A tyrosine, its broad ring able to support a partner's nonpolar side chains, sits among charged and aliphatic neighbours on one face of the target, a bacterial IS200/IS605 family transposase. A series of nanobody variants was ranked against this site. All structures and outcomes here were computed, and none was measured in a laboratory.

Target sequence: MPEDNIHCARGVSSLKAHLVLVPNYRRKVLTRKMLIRLESIFSTLMSKWEGSLVEFNGETDHVHLLIQYNPQTQLSKLINNLKTVSSRYLRKEFSDQINKDYSKKVFWTGGYFIASCGGVSVEQLKKYIQKS

Starting nanobody: EVQLVESGGGVVQPGGSLRLSCAASGFTLSDYLMYWYRQAAGIERELIAAISLLGLTYYVDSVKGRFTISRDNSENTMYLQMNSLRAEDTGLYYCARDNIDDEEGIRFGSVASWGQGTLVTVSS

Structure prediction before any mutation:
């Protein structure tokens, strides 16, 4: 690997992970407006968790994040926060579009795909998602 | 003190091109979702383009394929390249910064700061 886990000025350890979130029923509901907004929301949330959003890509039926996070962070709690808050803002901002497909406020699937930094490239992850 | 200064407007013939600049001070432009808006006389400002923190772009249908939003992080400056200009593109063009820290008011196109605008006139 040409690069370690992310290092800050003093060699502060941080971890990277690839995260894929899928709308419930894998409906093709994510518009370009929603995707650019989601990037902003996730970036802000990652900053509040003392991490960062390194990469963001999306299609109509999923989003792929590369996140950098503190090793002491409870990852399941972080991911739940990302899902809960982003769903709330999407429903507020795009209610007409979202409400057509989702009646009960469950926007993201209960599951997610995650892989730690250094084990999977973005290209490999994209191939994995496309074959699923 | 957040400041946004637009420049590059002017008078151009239909089919012509202009490049608008938005110089930002008091904050790092690449840390925010940034917008271009335009306002024709007697009409409310309309969002026309956006660029995200990581460079994802959005355009309304009326400008898609003709306008390109970009930025130069070393100059802390955002740009709007406008090609194939039409009379209906005439208006005052503003750059704007997203207001993401207001949890109650967060929505796409929510703006915390505006520049003074730069006038684009497309006339024969």
């Amino acid at each position: 690997m040409p690069e370690d886990n992310i290092h800050c000025a003093r060699g502060v350890s941080s971890l990277k992970a690839h995260l894929v979130l899928v709308p419930n029923y894998r409906r093709k509901v994510l518009t370009r407006k929603m995707l650019i907004r989601l990037e902003s929301i996730f970036s802000t949330l990652m900053s509040k968790w003392e991490g960062s959003l390194v990469e963001f890509n999306g299609e109509t039926d999923h989003v792929h994040l590369l996140i950098q996070y503190n090793p002491q962070t409870q990852l399941s709690k972080l991911i739940n926060n990302l899902k809960t808050v982003s769903s709330r803002y999407l429903r507020k901002e795009f209610s007409d579009q979202i409400n057509k497909d989702y009646s009960k406020k469950v926007f993201w699937t209960g599951g997610y795909f995650i892989a730690s930094c250094g084990g999977v490239s973005v290209e490999q992850l994209k191939k994995y998602i496309q074959k699923s | 003190e957040v400041q946004l200064v637009e420049s590059g407007g002017g008078v151009v013939q239909p089919g012509g091109s202009l490049r608008l600049s938005c110089a930002a001070s008091g904050f790092t432009l690449s840390d925010y979702l940034m917008y271009w808006y335009r306002q024709a006389a007697g009409i409310e400002r309309e969002l026309i383009a956006a660029i995200s923190l990581l460079g994802l772009t959005y355009y309304v249908d009326s400008v898609k394929g003709r306008f390109t939003i970009s930025r130069d992080n070393s100059e802390n400056t955002m740009y709007l390249q406008m090609n194939s200009l039409r009379a209906e593109d005439t208006g005052l063009y503003y750059c704007a910064r997203d207001n993401i820290d207001d949890e109650e008011g967060i929505r796409f196109g929510s703006v915390a700061s505006w520049g003074q605008g730069t006038l684009v006139t497309v006339s024969s």

Numbering is sequential along each chain, not by an antibody scheme. Residues belong to the binder unless marked as the target's.

The first candidate combined L53→Q in CDR2 with I100→L and F108→I in CDR3. The starting design had no reliable pose, so the old contacts were unknown. Under these swaps, predicted affinity for the target went up. Q53 made a backbone hydrogen bond to target E39, hydrogen-bonded to target S40 and lay against target S43. L100 rested on target I41, T44 and Y89, while I108 grazed target Y89 and K92. Glutamine plausibly suited the serines and leucine the less polar patch, though no swap could be credited alone. This became the running best.

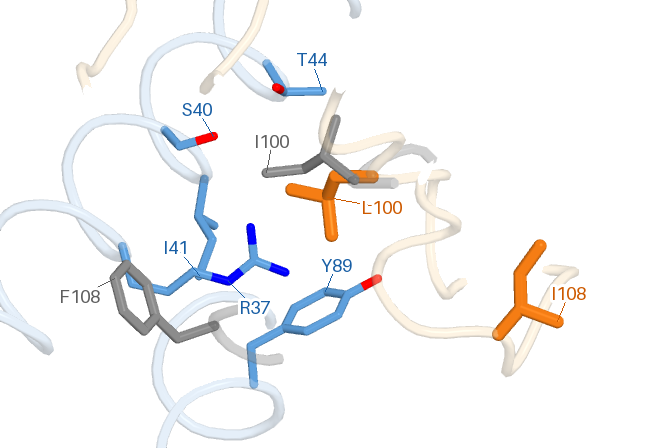
F108→I and I100→L near target I41, T44 and Y89, with old side chains gray, new ones orange and target residues blue. Here and below, any dashes link polar atoms that lie close in one sampled model; a bond that most other predictions lack is treated as absent in the text.

Next came L33→V, L54→K and L100→I. In CDR1, L33 had touched target I36 and S40. L54 had reached from target E39 to strand residues L53, V54 and E55, and L100 had met target I41, T44 and Y89. The predicted effect on affinity was strongly detrimental. No dependable pose emerged. Lysine may have lost leucine's close fit despite the nearby glutamates.

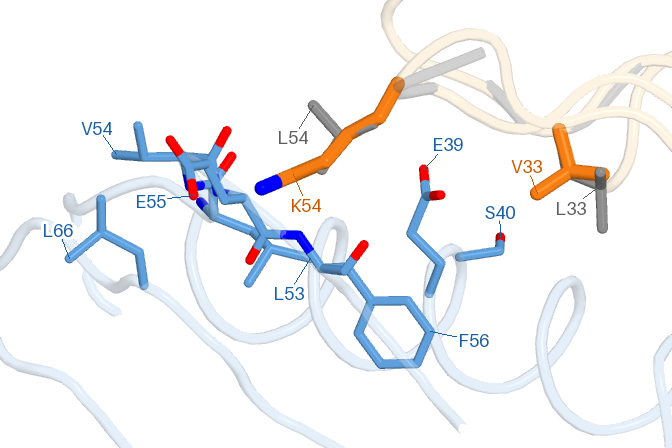
L54→K and L33→V near target E39, S40, L53 and E55.

Another candidate carried S52→T, Y58→F and I108→L. S52 had touched target I36 and hydrogen-bonded to target E39, Y58 had lain along target R32, K33 and I36, and I108 had brushed target Y89 and K92. This variant's modelled grip was looser than before. T52 kept the hydrogen bond, F58 lost target R32, and L108 shifted to target E93. The tyrosine hydroxyl may have helped beside the arginine.

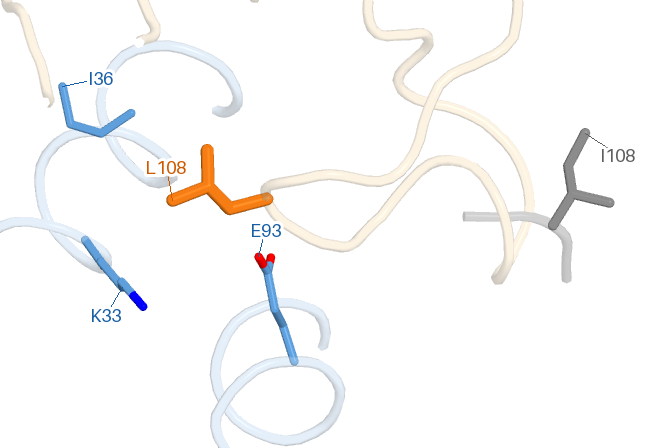
I108→L with target K33, I36 and E93.

L33→T, L54→Y and L56→F replaced leucines that had touched, respectively, target I36 and S40, target E39 and the strand, and target L35 and I36. Under these swaps, computed affinity fell sharply. The binder could not be placed with confidence, perhaps because two added rings crowded CDR2.

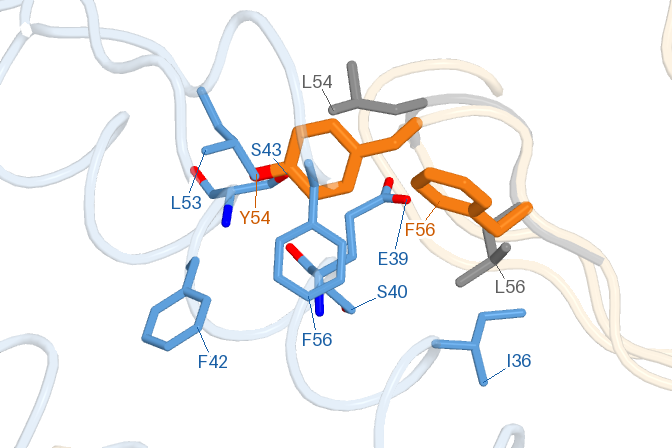
L54→Y and L56→F near target I36, E39, L53 and F56.

L33→T was then paired with L54→I and L100→M, altering the contacts with target I36 and S40, the target strand, and the patch around target T44. The expected effect on affinity was severely detrimental. There was no trustworthy pose to inspect. Isoleucine branches closer to the backbone than leucine, so shape may have mattered at 54 as much as hydrophobicity.

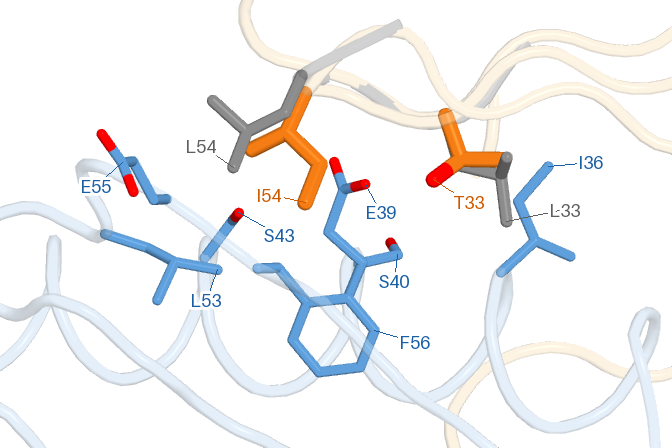
L54→I and L33→T near target I36, E39, S40 and L53.

Q53→H, G55→N and L100→D followed. Q53 had bonded to target E39 and S40, G55 had skimmed target E39, and L100 had leaned on target I41, T44 and Y89. The variant's predicted grip was far looser than before. Its position on the target was unresolved. One likely cost was a carboxylate, which gives up water reluctantly, facing a largely nonpolar patch.

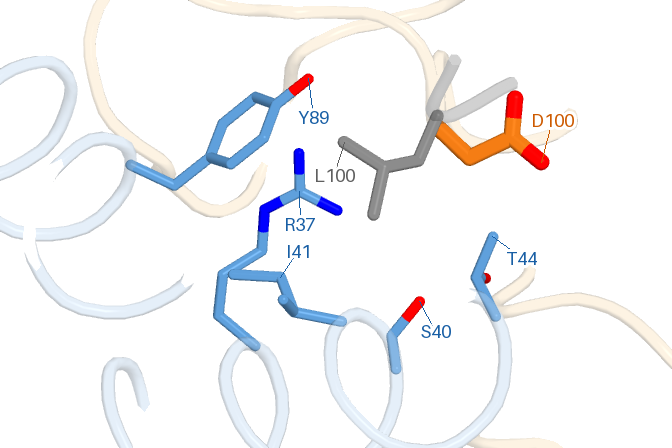
L100→D near target I41, T44 and Y89.

D102→L, I106→T and R107→T all lay in CDR3. D102 had only brushed target K48, and the other two had made no consistent contact. Under these swaps, modelled affinity went up. L102 settled against target T44, L45, K48 and Y89, while neither threonine engaged the target steadily. Replacing a charge with a side chain able to cover nonpolar surface was the likeliest explanation, although that swap was not tested alone. All three entered the running best.

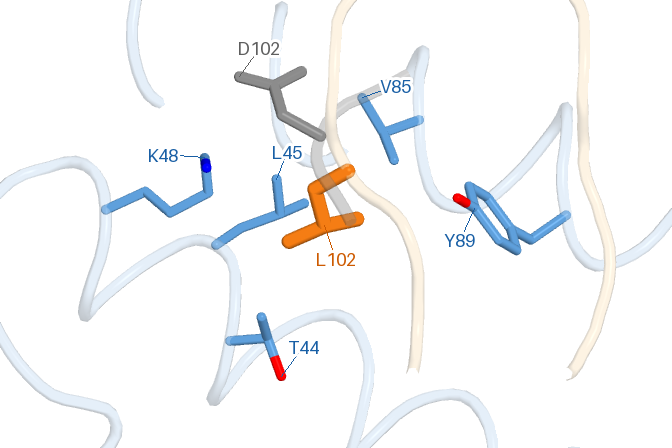
D102→L among target T44, L45, K48, V85 and Y89.

The next candidate held L56→K, L100→N and L102→E. L56 had been touching target R32 and I36, while L100 and L102 had shared target T44 and Y89. The computed effect on affinity was heavily detrimental. No clear binding mode remained. Polar replacements probably gave up hydrophobic packing, and target R32 may have repelled the lysine.

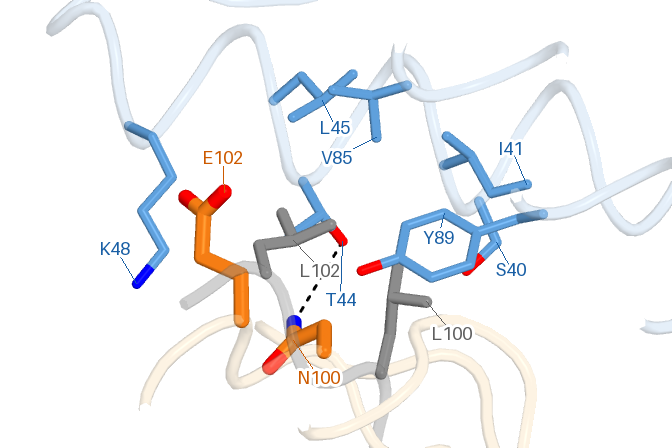
L102→E and L100→N near target I41, T44, L45 and Y89.

L56→Y and L100→H changed two of the same leucines, beside target I36 and T44 respectively, and G109→E replaced a glycine that had grazed target R37, Y89 and E93. This variant's expected grip was much looser than before. It found no convincing pose. The rings may have fitted poorly, and glutamate may have been too large or too close to target E93.

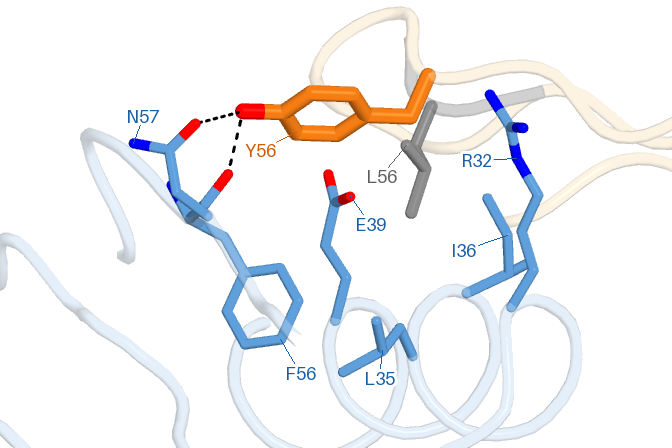
L56→Y near target R32, L35, I36 and F56.

D101→G, I108→F and S110→A came next. D101 had lightly touched target Y89, I108 had rested on target R88, Y89 and K92, and S110 had skimmed target R37. Under these swaps, predicted affinity held about steady. G101 still grazed target Y89, A110 lost contact, and F108 moved to target K33, I36 and R37, with a backbone hydrogen bond to target E93. Elsewhere, L54 gained target V54 and F56, and L102 made a backbone hydrogen bond to target Y89. Gains and losses apparently cancelled, and the running best was unchanged.

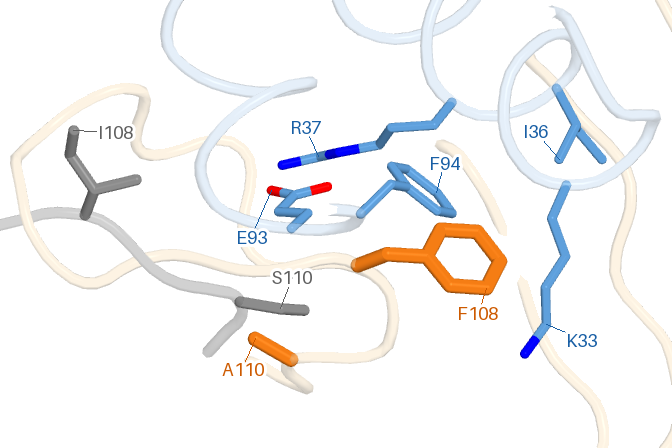
I108→F and S110→A near target K33, I36, R37 and E93.

L33→Q, Q53→Y and D101→S altered two residues that had met target S40 and one that had brushed target Y89. The modelled effect on affinity was strongly detrimental. The complex became uncertain, possibly because larger side chains at both 33 and 53 could not fit against the helix.

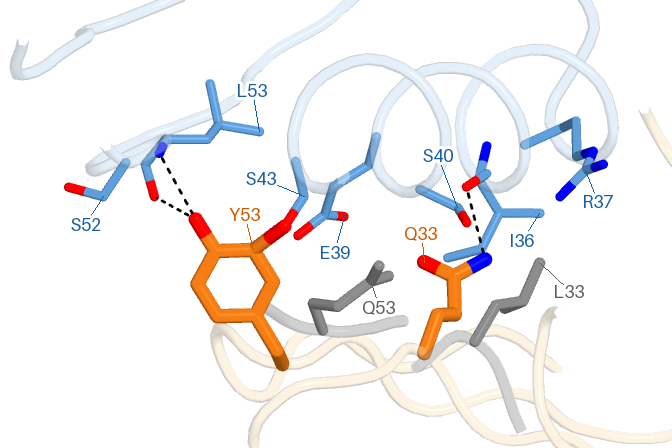
Q53→Y and L33→Q near target I36, E39, S40 and S43.

Within CDR2, L54→I, L56→I and Y58→R were tried together. L54 had touched target E39, L53 and E55, while L56 and Y58 had shared target R32 and I36. The variant's computed grip was far looser than before. Without a reliable pose the cause stayed open, but arginine would have faced the positive target R32 and K33, and isoleucine may again have had the wrong shape.

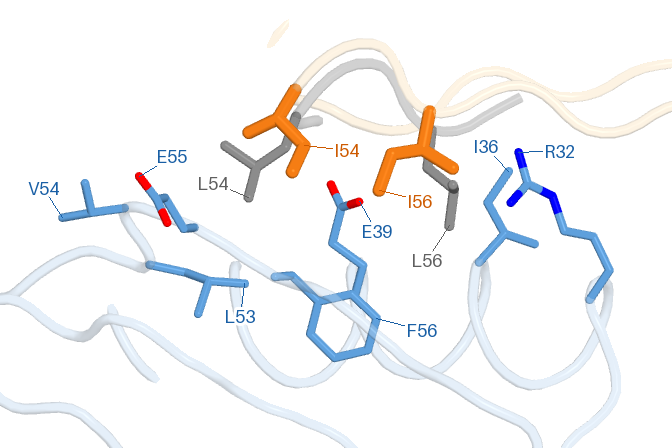
L54→I and L56→I near target R32, I36, E39 and E55.

Another candidate brought L33→S, L56→M and L100→V. L33 had lain on target I36 and S40, L56 on target R32 and I36, and L100 on target I41, T44 and Y89. Under these swaps, expected affinity went up. S33 hydrogen-bonded to target S40, M56 spanned target R32, L35, I36 and F56, and V100 kept only target T44. Q53 left target S40 to bond with target S43, D98 gained a hydrogen bond to target S40, L54 reached target F56, and S52 lost target I36. The small serine probably let a polar network form, while flexible methionine extended the nonpolar contact. This became the running best.

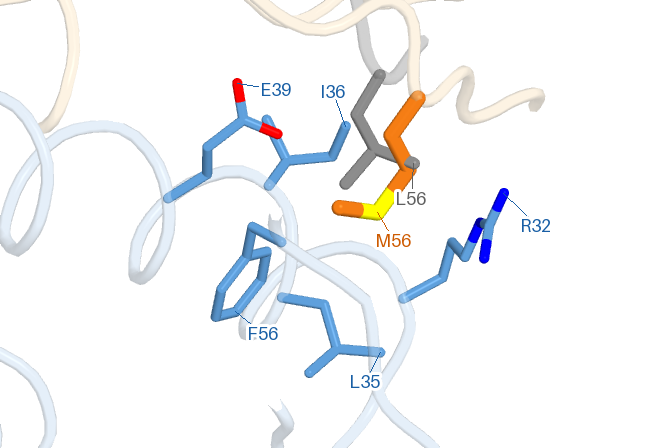
L56→M among target R32, L35, I36, E39 and F56.

M56→L was then combined with I108→F and S110→A. M56 had covered target R32, L35, I36 and F56, I108 had touched target K92, and S110 had met target R37. The predicted effect on affinity was detrimental. L56 kept only target L35 and F56. Target R37 lost its salt bridge with D98, its backbone hydrogen bond with N99 and its contact with position 110. F108 reached target K33, I36 and E93, T106 bonded to target R37, and T107 touched target E93, evidently without compensating. The two CDR3 swaps had earlier been part of a neutral candidate, which hinted that methionine mattered, though the background differed.

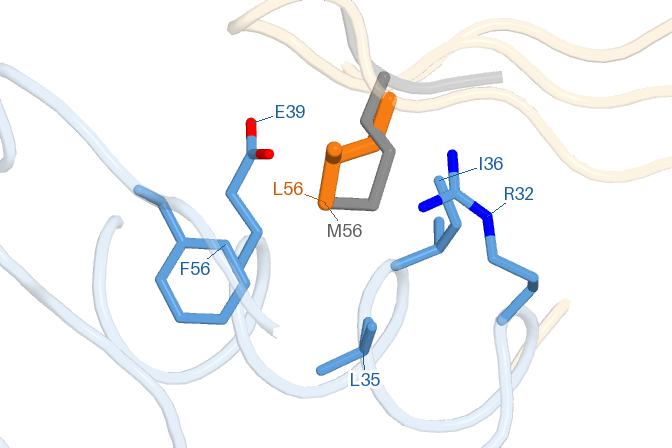
M56→L among target R32, L35, I36, E39 and F56.

Q53→D, Y58→I and I108→V replaced residues that had, in turn, bonded to target E39 and S43, lain against target R32 and K33, and touched target K92. This variant's modelled grip was much looser than before. No pose could be trusted. Target E39 may have repelled the aspartate, and isoleucine lacked a flat ring to lay against the long basic side chains.

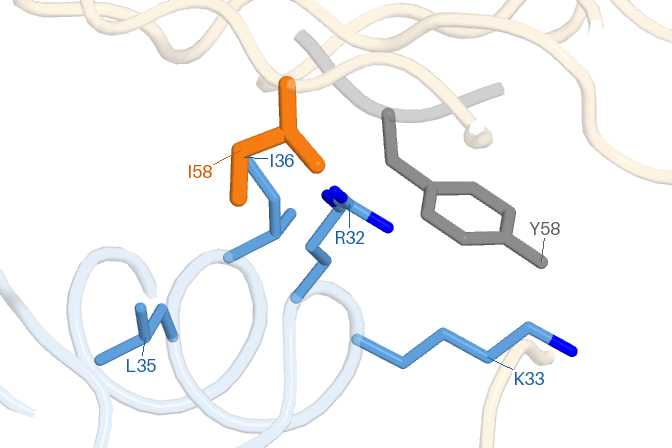
Y58→I near target R32, K33, L35 and I36.

The best design overall carried L33→S, L53→Q, L56→M, I100→V, D102→L, I106→T, R107→T and F108→I relative to the start. It ranked far above the starting design and had a confidently predicted interface.

Final sequence: EVQLVESGGGVVQPGGSLRLSCAASGFTLSDYSMYWYRQAAGIERELIAAISQLGMTYYVDSVKGRFTISRDNSENTMYLQMNSLRAEDTGLYYCARDNVDLEEGTTIGSVASWGQGTLVTVSS

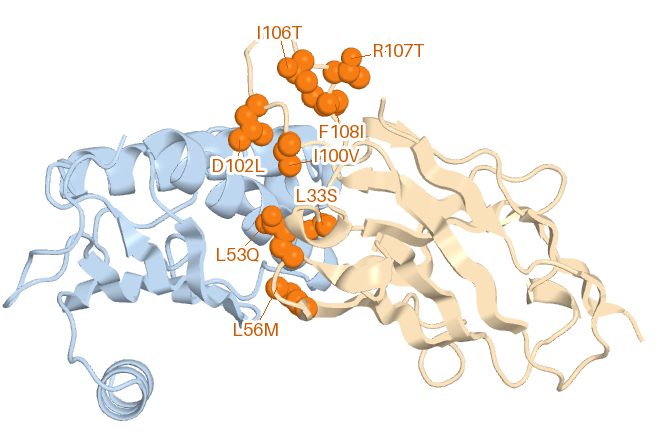
The whole final complex, with the target pale blue, the binder pale orange and side chains that differ from the start as orange spheres.

For this target, the predictions favored a polar centre flanked by hydrophobic contacts. In the centre, S33, S52, Q53 and D98 supplied hydrogen bonds to target E39, S40 and S43, and D98 paired with target R37. On one flank, the preferred residues were leucine at 54 against the target strand, methionine at 56 over target L35, I36 and F56, and tyrosine at 58 beside target R32 and K33. On the other, they were valine or leucine at 100 against target T44 and leucine at 102 against target L45 and Y89, with I108 reaching target K92. Because swaps came in groups, the cautions are inferences: the predictions disfavored replacing L54 or Y58, putting rings or charges at 53 or 56, and placing polar side chains at 100 or acidic ones at 102.